# Side-chain replacements in a minibinder for a Lactobacillaceae FMN reductase-like protein

The target, an NADPH-dependent FMN reductase-like domain-containing protein from Lactobacillaceae: MMKIGILIGSLSQKSYSRKIAQFIVNSFPNIAFMELNYRQLSLYDPDLEVTNCPINWQAFRLAIRKFNALLFVTPEYNYSIPGGLKNALDILSGADTEDLLIDKPTMIITDSSGNRGGLIANLQLQQVLRMLGMRVFNNEVTLSKVQELFNDQDELIDQSSRDFLIANVTEFYDFIKHT

The starting binder, 76 residues long: MTVEQLMEALGITPEENRQMIKDFLDEEIEMPIDKHSKKLENGEVIDEDDGYFGLDFDDIQAKVERRLERLYEENQ

This is the structural model for those sequences.
């Protein structure tokens, strides 16, 4: 069964990124999704690589090898990706991780309350992941005015957005298989 | 005691520690979905992640730490 690790950029349990991720998980019962919860990982400090490499850093790095692909779902904070997500990437690019991300398929979904759907964060994350050697899915997947896409029960009700997400994840599935 | 002190006292290499981490990760990642849905056999199922399974790396760290502490106590 295909296994996809999800990194959610917002740490809030109420984030729209988390709700988007939940919709995707529910829409693809044929895929084993798992959230990679990086919230407790300390700020990257290269001094720790030498003397006191945290076990949870080591576990995070080792877990990446268990997944066929990564899915990023993130808001845009201050024209960029959230700081916690950047820290997770810093840890994944640390010592003894040279081959960890090479050619690993990845997809990026960004969301925002405004008209741009987190486009700046999307493009910046694409650059980072490509420079880390990942095989980045080419489609630009952004969700604008994300608060308007959900009902009061936190269900994604906008049909165009539902179809858009399903089509892109379906295409991503084929992208993973052709590696 | 720190993880480093425990490893040194036990003679556990970094490679052996990595294997311990991998074993705990395999338990979490390969865990059957039915195990989570059966935690309240008496007619109530509580699913905190709503069919969504998260991996918490602090939990893995705690398991490794507890394993090392137990091994240290057994070798006194």
């Amino acid at each position: 069964m295909m296994k996809i690790g999800i990194l959610i950029g917002s740490l809030s349990q109420k984030s729209y990124s988390r709700k988007i991720a939940q919709f995707i998980v529910n829409s693809f019962p044929n895929i084993a999704f798992m959230e990679l919860n990086y919230r407790q990982l300390s700020l990257y400090d290269p001094d720790l690589e030498v003397t006191n490499c945290p076990i949870n850093w080591q576990a995070f790095r080792l877990a990446i090898r268990k997944f066929n692909a990564l899915l990023f779902v993130t808001p845009e904070y201050n024209y960029s990706i959230p700081g916690g997500l950047k820290n997770a990437l810093d840890i994944l690019s640390g010592a003894d991780t040279e081959d960890l991300l090479i050619d690993k398929p990845t997809m990026i979904i960004t969301d925002s309350s405004g008209n741009r759907g987190g486009l700046i964060a999307n493009l910046q994350l694409q650059q980072v992941l490509r420079m880390l050697g990942m095989r980045v899915f080419n489609n630009e997947v952004t969700l604008s005015k994300v608060q308007e896409l959900f009902n009061d029960q936190d269900e994604l009700i906008d049909q165009s957005s539902r179809d858009f997400l399903i089509a892109n994840v379906t295409e991503f599935y084929d992208f993973i298989k052709h590696t | 005691m720190t993880v480093e002190q425990l490893m040194e006292a036990l003679g556990i290499t970094p490679e052996e520690n990595r294997q311990m981490i991998k074993d705990f990760l395999d338990e979490e990642i390969e865990m059957p979905i039915d195990k989570h849905s059966k935690k309240l056999e008496n007619g109530e199922v509580i699913d905190e992640d709503d069919g969504y399974f998260g991996l918490d790396f602090d939990d893995i760290q705690a398991k490794v730490e507890r394993r090392l502490e137990r091994l240290y106590e057994e070798n006194q």

The site includes a target helix bearing I55, N56, A59, F60, L62, A63 and K66, and a target strand running through M34, E35, L36 and N37. The binder meets it mainly with its second and third helices and a short strand.

Every structure and outcome here is computed, and none is measured. Each round alters the working design, the best binder so far, and is compared with it.

## Round 1: F to L at position 57, Q to E at position 61

What does this pair do in the binder's third helix?

Prediction: Binding is much weaker. Binder F57 lies against target L36, N37, N56, A59, F60 and A63, whereas leucine reaches only A59 and F60. Binder E61 still touches target I55 and N56 but loses glutamine's hydrogen bond to the N56 backbone. Either loss could matter, and neither replacement is kept.

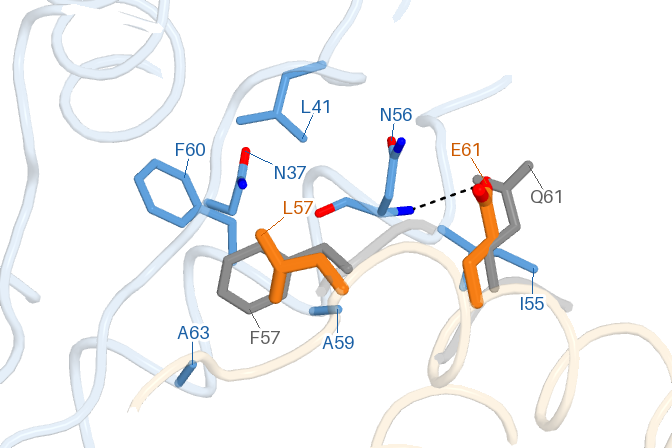
F to L at 57 and Q to E at 61 near target N56, A59 and F60, with old side chains gray, new ones orange and target residues blue. These views use one predicted model apiece and draw its polar contacts as dashes; some don't hold up in repeat predictions, and the text doesn't count them.

## Round 2: L to K at position 55

How does lysine fare in the binder's strand?

Prediction: Affinity falls sharply, and no reliable pose emerges. Binder L55 rests on target M34 and L36 while its backbone hydrogen-bonds to E35 and N37. A charge probably suits these nonpolar side chains badly. Leucine stays.

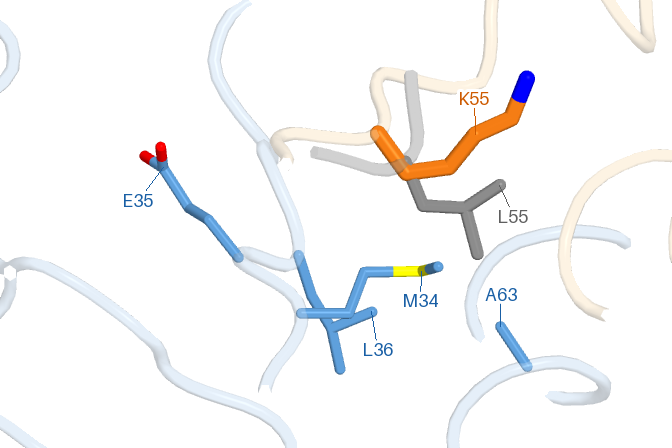
L to K at 55, with target M34, E35 and L36.

## Round 3: F to A at position 57

What happens when a methyl group replaces the ring?

Prediction: The variant is a far poorer predicted binder, with no dependable placement. Alanine presumably leaves empty the space that binder F57 fills among target L36, A59 and F60. It is discarded.

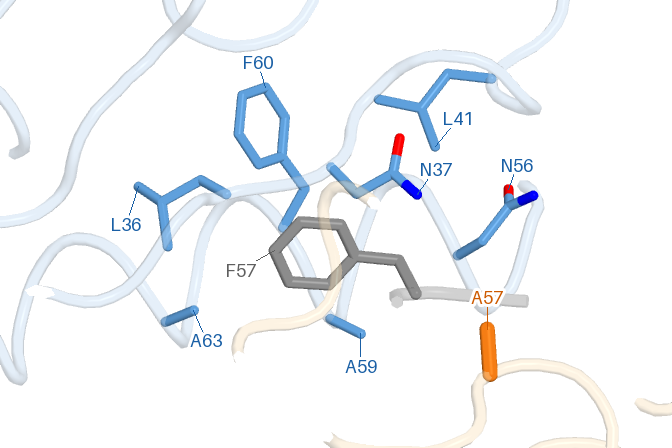
F to A at 57, overlaid on the earlier pose, with target L36, A59 and F60.

## Round 4: K to M at position 22, L to D at position 25

How does the binder's second helix take this pair?

Prediction: Binding is much weaker, and the pose is uncertain. In the working design, K22 touches target L62, and L25 covers target A59, L62 and A63. Burying aspartate on that nonpolar patch is a plausible cause, though the two effects cannot be separated. Both are dropped.

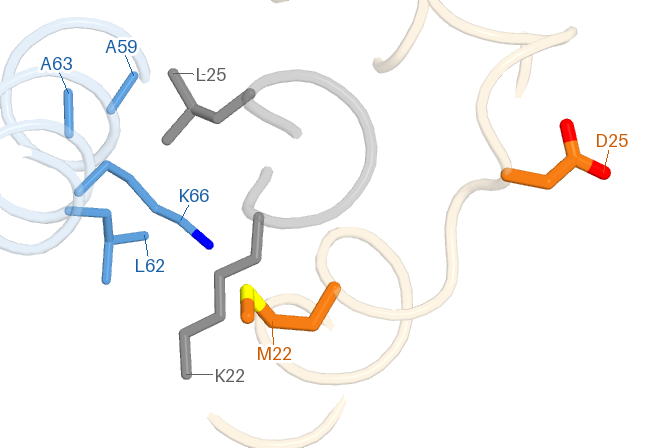
K to M at 22 and L to D at 25, overlaid on the earlier pose, with target A59, L62 and A63.

## Round 5: Y to V at position 52

What does valine do in the loop before the binder's strand?

Prediction: Affinity is about unchanged. Binder Y52 contacts target I6, Q22, V25 and E35. Valine loses I6, keeps the others and adds a backbone hydrogen bond to Q22, so the ring appears dispensable. The working design retains tyrosine.

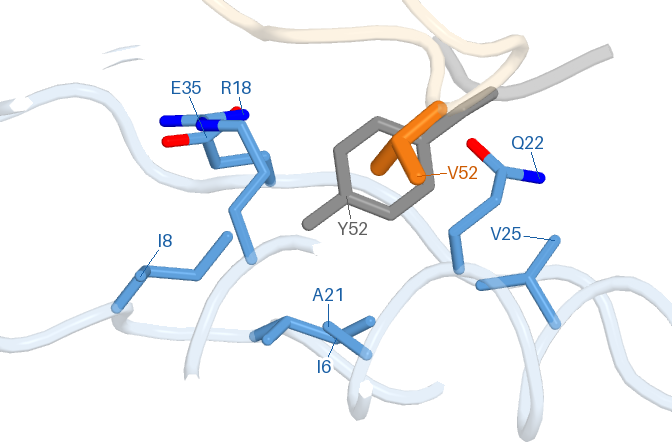
Y to V at 52, with target I6, Q22, V25 and E35.

## Round 6: V to I at position 64

What does an extra carbon do in the binder's third helix?

Prediction: Affinity falls. Both side chains touch target I55. Elsewhere, binder N17 gains a hydrogen bond to target Q58, and binder K22 and D26 engage target R65, while binder I60 loses target A59. The added bulk may shift the fit, but these contacts do not clearly explain the decline. Valine stays.

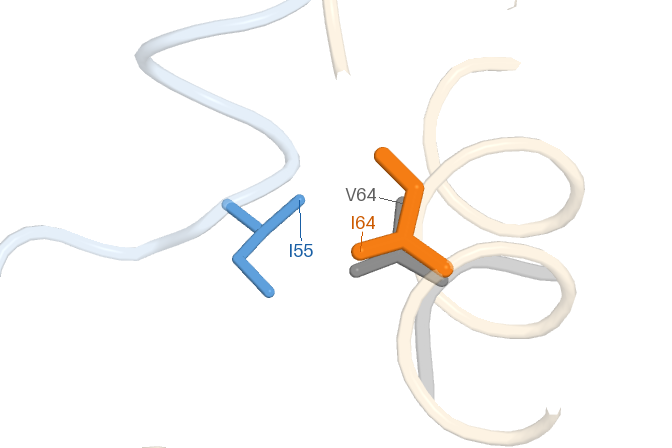
V to I at 64, with target I55.

## Round 7: L to G at position 25

What follows from removing this side chain?

Prediction: Binding is far weaker, with no trustworthy pose. Glycine cannot cover target A59, L62 and A63 as leucine does, and it may also loosen the binder's helix. Leucine is retained.

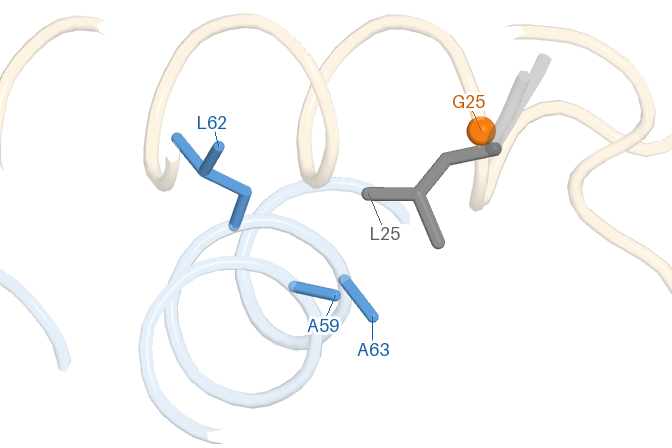
L to G at 25, overlaid on the earlier pose, with target A59, L62 and A63.

## Round 8: V to M at position 64

How does a longer, flexible side chain compare?

Prediction: This is a much poorer predicted binder. Methionine still meets target I55, and binder N17 gains a hydrogen bond to target Q58, but binder D58 loses its bond to target N56. Together with the isoleucine result, this suggests little spare room. Valine remains.

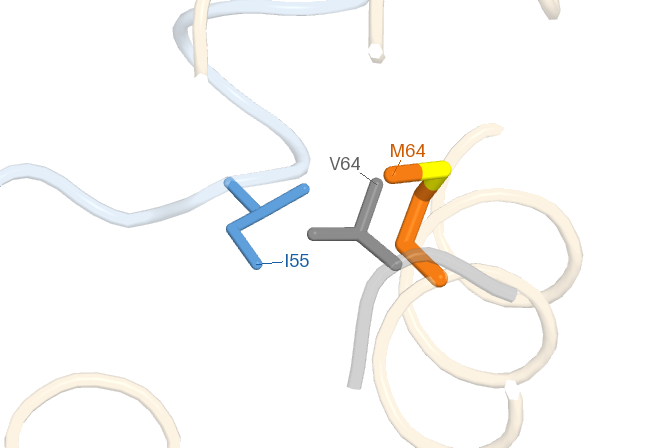
V to M at 64, with target I55.

## Round 9: N to L at position 17

What does a nonpolar residue do here in the binder's second helix?

Prediction: Binding is essentially the same. Asparagine only grazes target Q58, and leucine only brushes target I55 and Q58, probably burying too little surface to matter. It is not adopted.

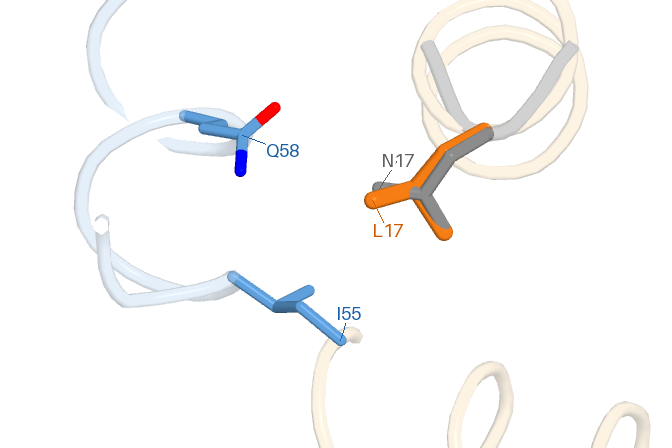
N to L at 17, with target I55 and Q58.

## Round 10: F to M at position 53

How does methionine compare with a ring in the binder's strand?

Prediction: Affinity holds roughly level. Both residues lean on target M34 and pair their backbone with target E35, so methionine seems an adequate nonpolar stand-in. The working design keeps phenylalanine.

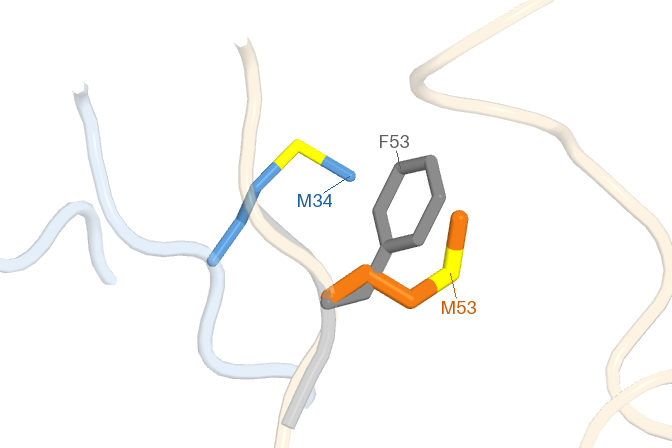
F to M at 53, with target M34.

## Round 11: F to H at position 57

What is the effect of a different aromatic ring?

Prediction: Affinity falls steeply, and the binder's placement is unreliable. Histidine is smaller and more polar than phenylalanine, likely a poor match for target L36, A59 and F60. It is set aside.

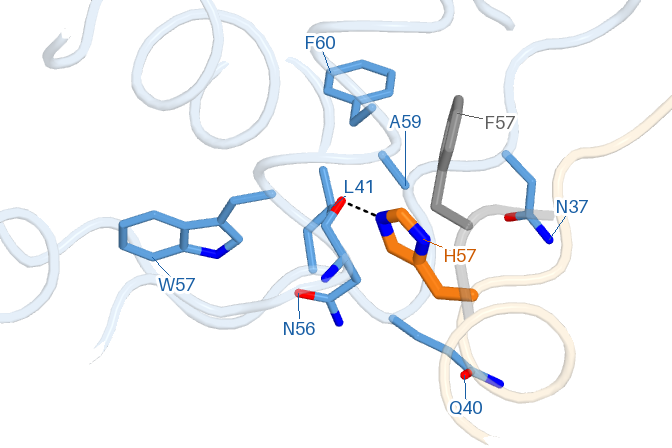
F to H at 57, with target N56, A59 and F60.

## Round 12: R to M at position 18, D to E at position 26

What do these replacements in the binder's second helix bring?

Prediction: Binding is weaker. Binder R18 barely reaches target Q58 and L62, while methionine settles against L62. Binder E26 preserves aspartate's salt bridge to target K66. The contacts do not account for the loss, and neither replacement is kept.

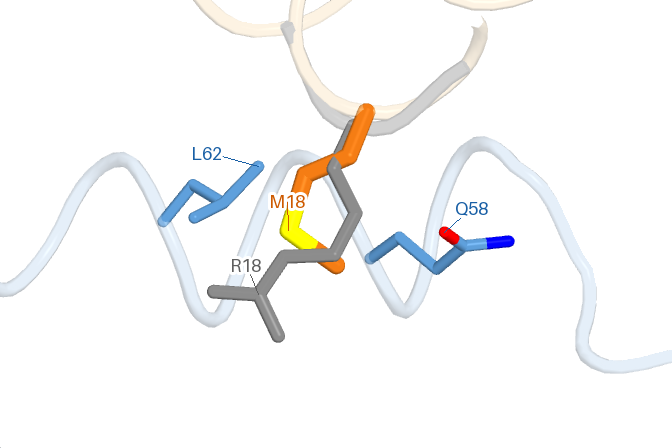
R to M at 18, with target Q58 and L62.

## Round 13: F to P at position 57

How does proline fare near the start of the binder's third helix?

Prediction: It makes a far poorer predicted binder. Proline touches target N56 and F60 but gives up L36, N37, A59 and A63. Its compact ring probably cannot fill the space, and it also constrains the backbone. Phenylalanine stays.

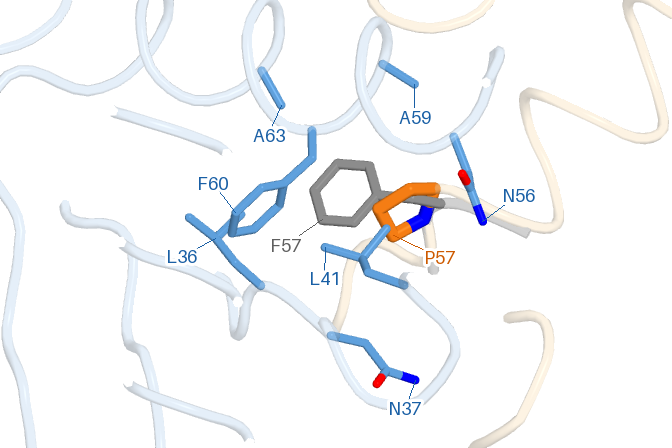
F to P at 57, with target L36, N56, A59 and F60.

## Round 14: Y to E at position 52, F to H at position 57

What happens when the binder's loop and third helix change together?

Prediction: Binding is much weaker, without a credible pose. Glutamate would put a negative charge near target E35, but histidine alone already causes a large loss, so glutamate's effect is unknown. Both are discarded.

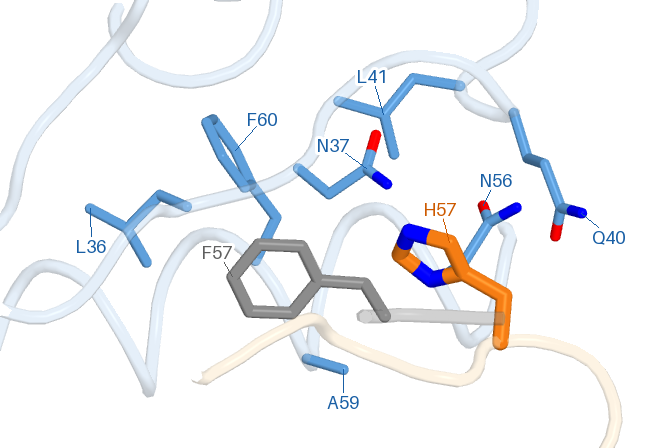
F to H at 57, with target L36, A59 and F60.

## Round 15: K to E at position 22, Y to G at position 52

What comes of reversing one charge and removing one side chain?

Prediction: Affinity is about the same. Binder E22 touches target L62 as lysine does, while G52 makes no lasting contact. Binder F53 now reaches target V25, and binder N17 hydrogen-bonds to target Q58, perhaps compensating. The working design is unchanged.

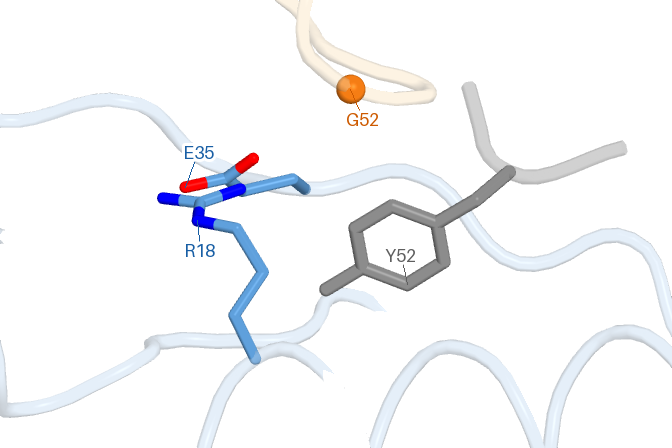
Y to G at 52, with the old binder overlaid on the new pose, near target R18 and E35.

## Round 16: L to K at position 55, V to A at position 64

How do these strand and helix replacements combine?

Prediction: Affinity falls a long way, and the pose is unresolved. Lysine alone does the same, probably by bringing charge to target M34 and L36, so the cost of trimming the side chain beside target I55 is unclear. Neither is carried forward.

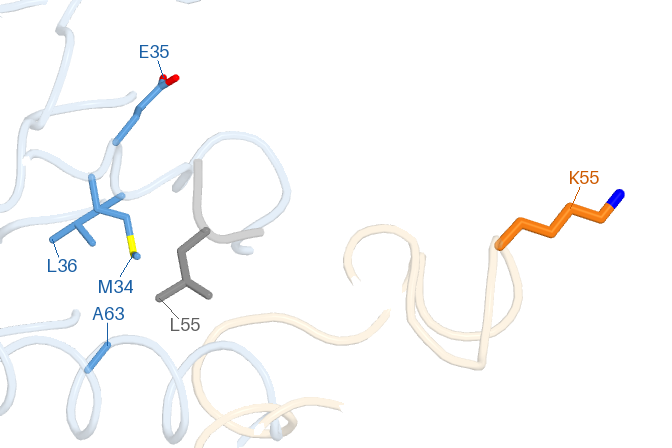
L to K at 55, overlaid on the earlier pose, with target M34 and L36.

## Round 17: F to K at position 53, G to I at position 54

What do these neighboring replacements do in the binder's strand?

Prediction: Binding is stronger. Binder K53 keeps the contact with target M34 and the backbone pairing with E35. Binder G54 hardly meets target M34 and E35, whereas isoleucine rests against E35 and, being branched, may steady the strand. This round alone cannot divide the credit. Both enter the working design.

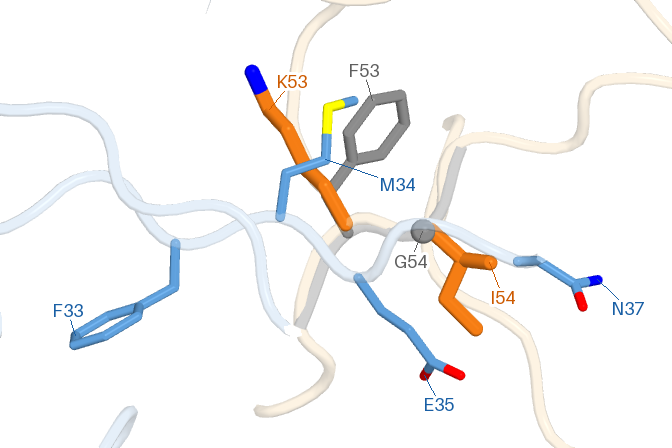
F to K at 53 and G to I at 54, with target M34 and E35.

## Round 18: K to F at position 53

What does phenylalanine do with isoleucine now beside it?

Prediction: Affinity rises. The contacts with target M34 and E35 persist, and a nonpolar side chain probably suits M34 better than a charged one. Elsewhere, binder I33 gains target K3 and A32, and binder H36 gains target M1. Phenylalanine is kept.

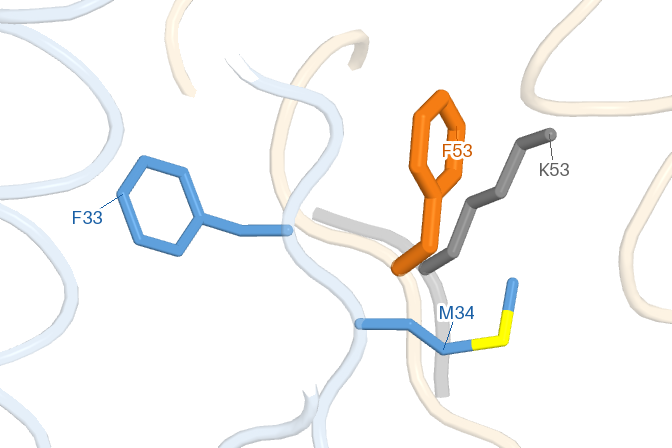
K to F at 53, with target F33 and M34.

## The resulting design

The best design overall: MTVEQLMEALGITPEENRQMIKDFLDEEIEMPIDKHSKKLENGEVIDEDDGYFILDFDDIQAKVERRLERLYEENQ

Its only difference from the start is G to I at position 54, which therefore accounts for much stronger predicted binding. The interface is modelled with confidence.

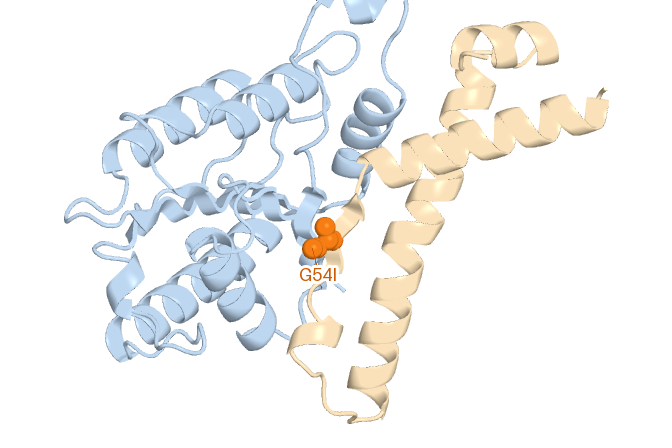
The whole complex, with the target pale blue, the binder pale orange and the side chain that differs from the start as orange spheres.

## What this target wants

The predictions favor a binder strand paired with target E35 and N37, carrying isoleucine rather than glycine at 54 and leucine at 55 against target M34 and L36. At binder position 53, phenylalanine and methionine perform alike without I54, and phenylalanine outperforms lysine with it.

On the binder's helices, they favor phenylalanine at 57 among target L36, A59 and F60, leucine at 25 across target A59, L62 and A63, and compact valine at 64 beside target I55. Binder positions 17, 22 and 52 appear more tolerant.

For predicted affinity, avoid smaller or more polar residues at 57, lysine at 55, glycine and probably aspartate at 25, and side chains larger than valine at 64.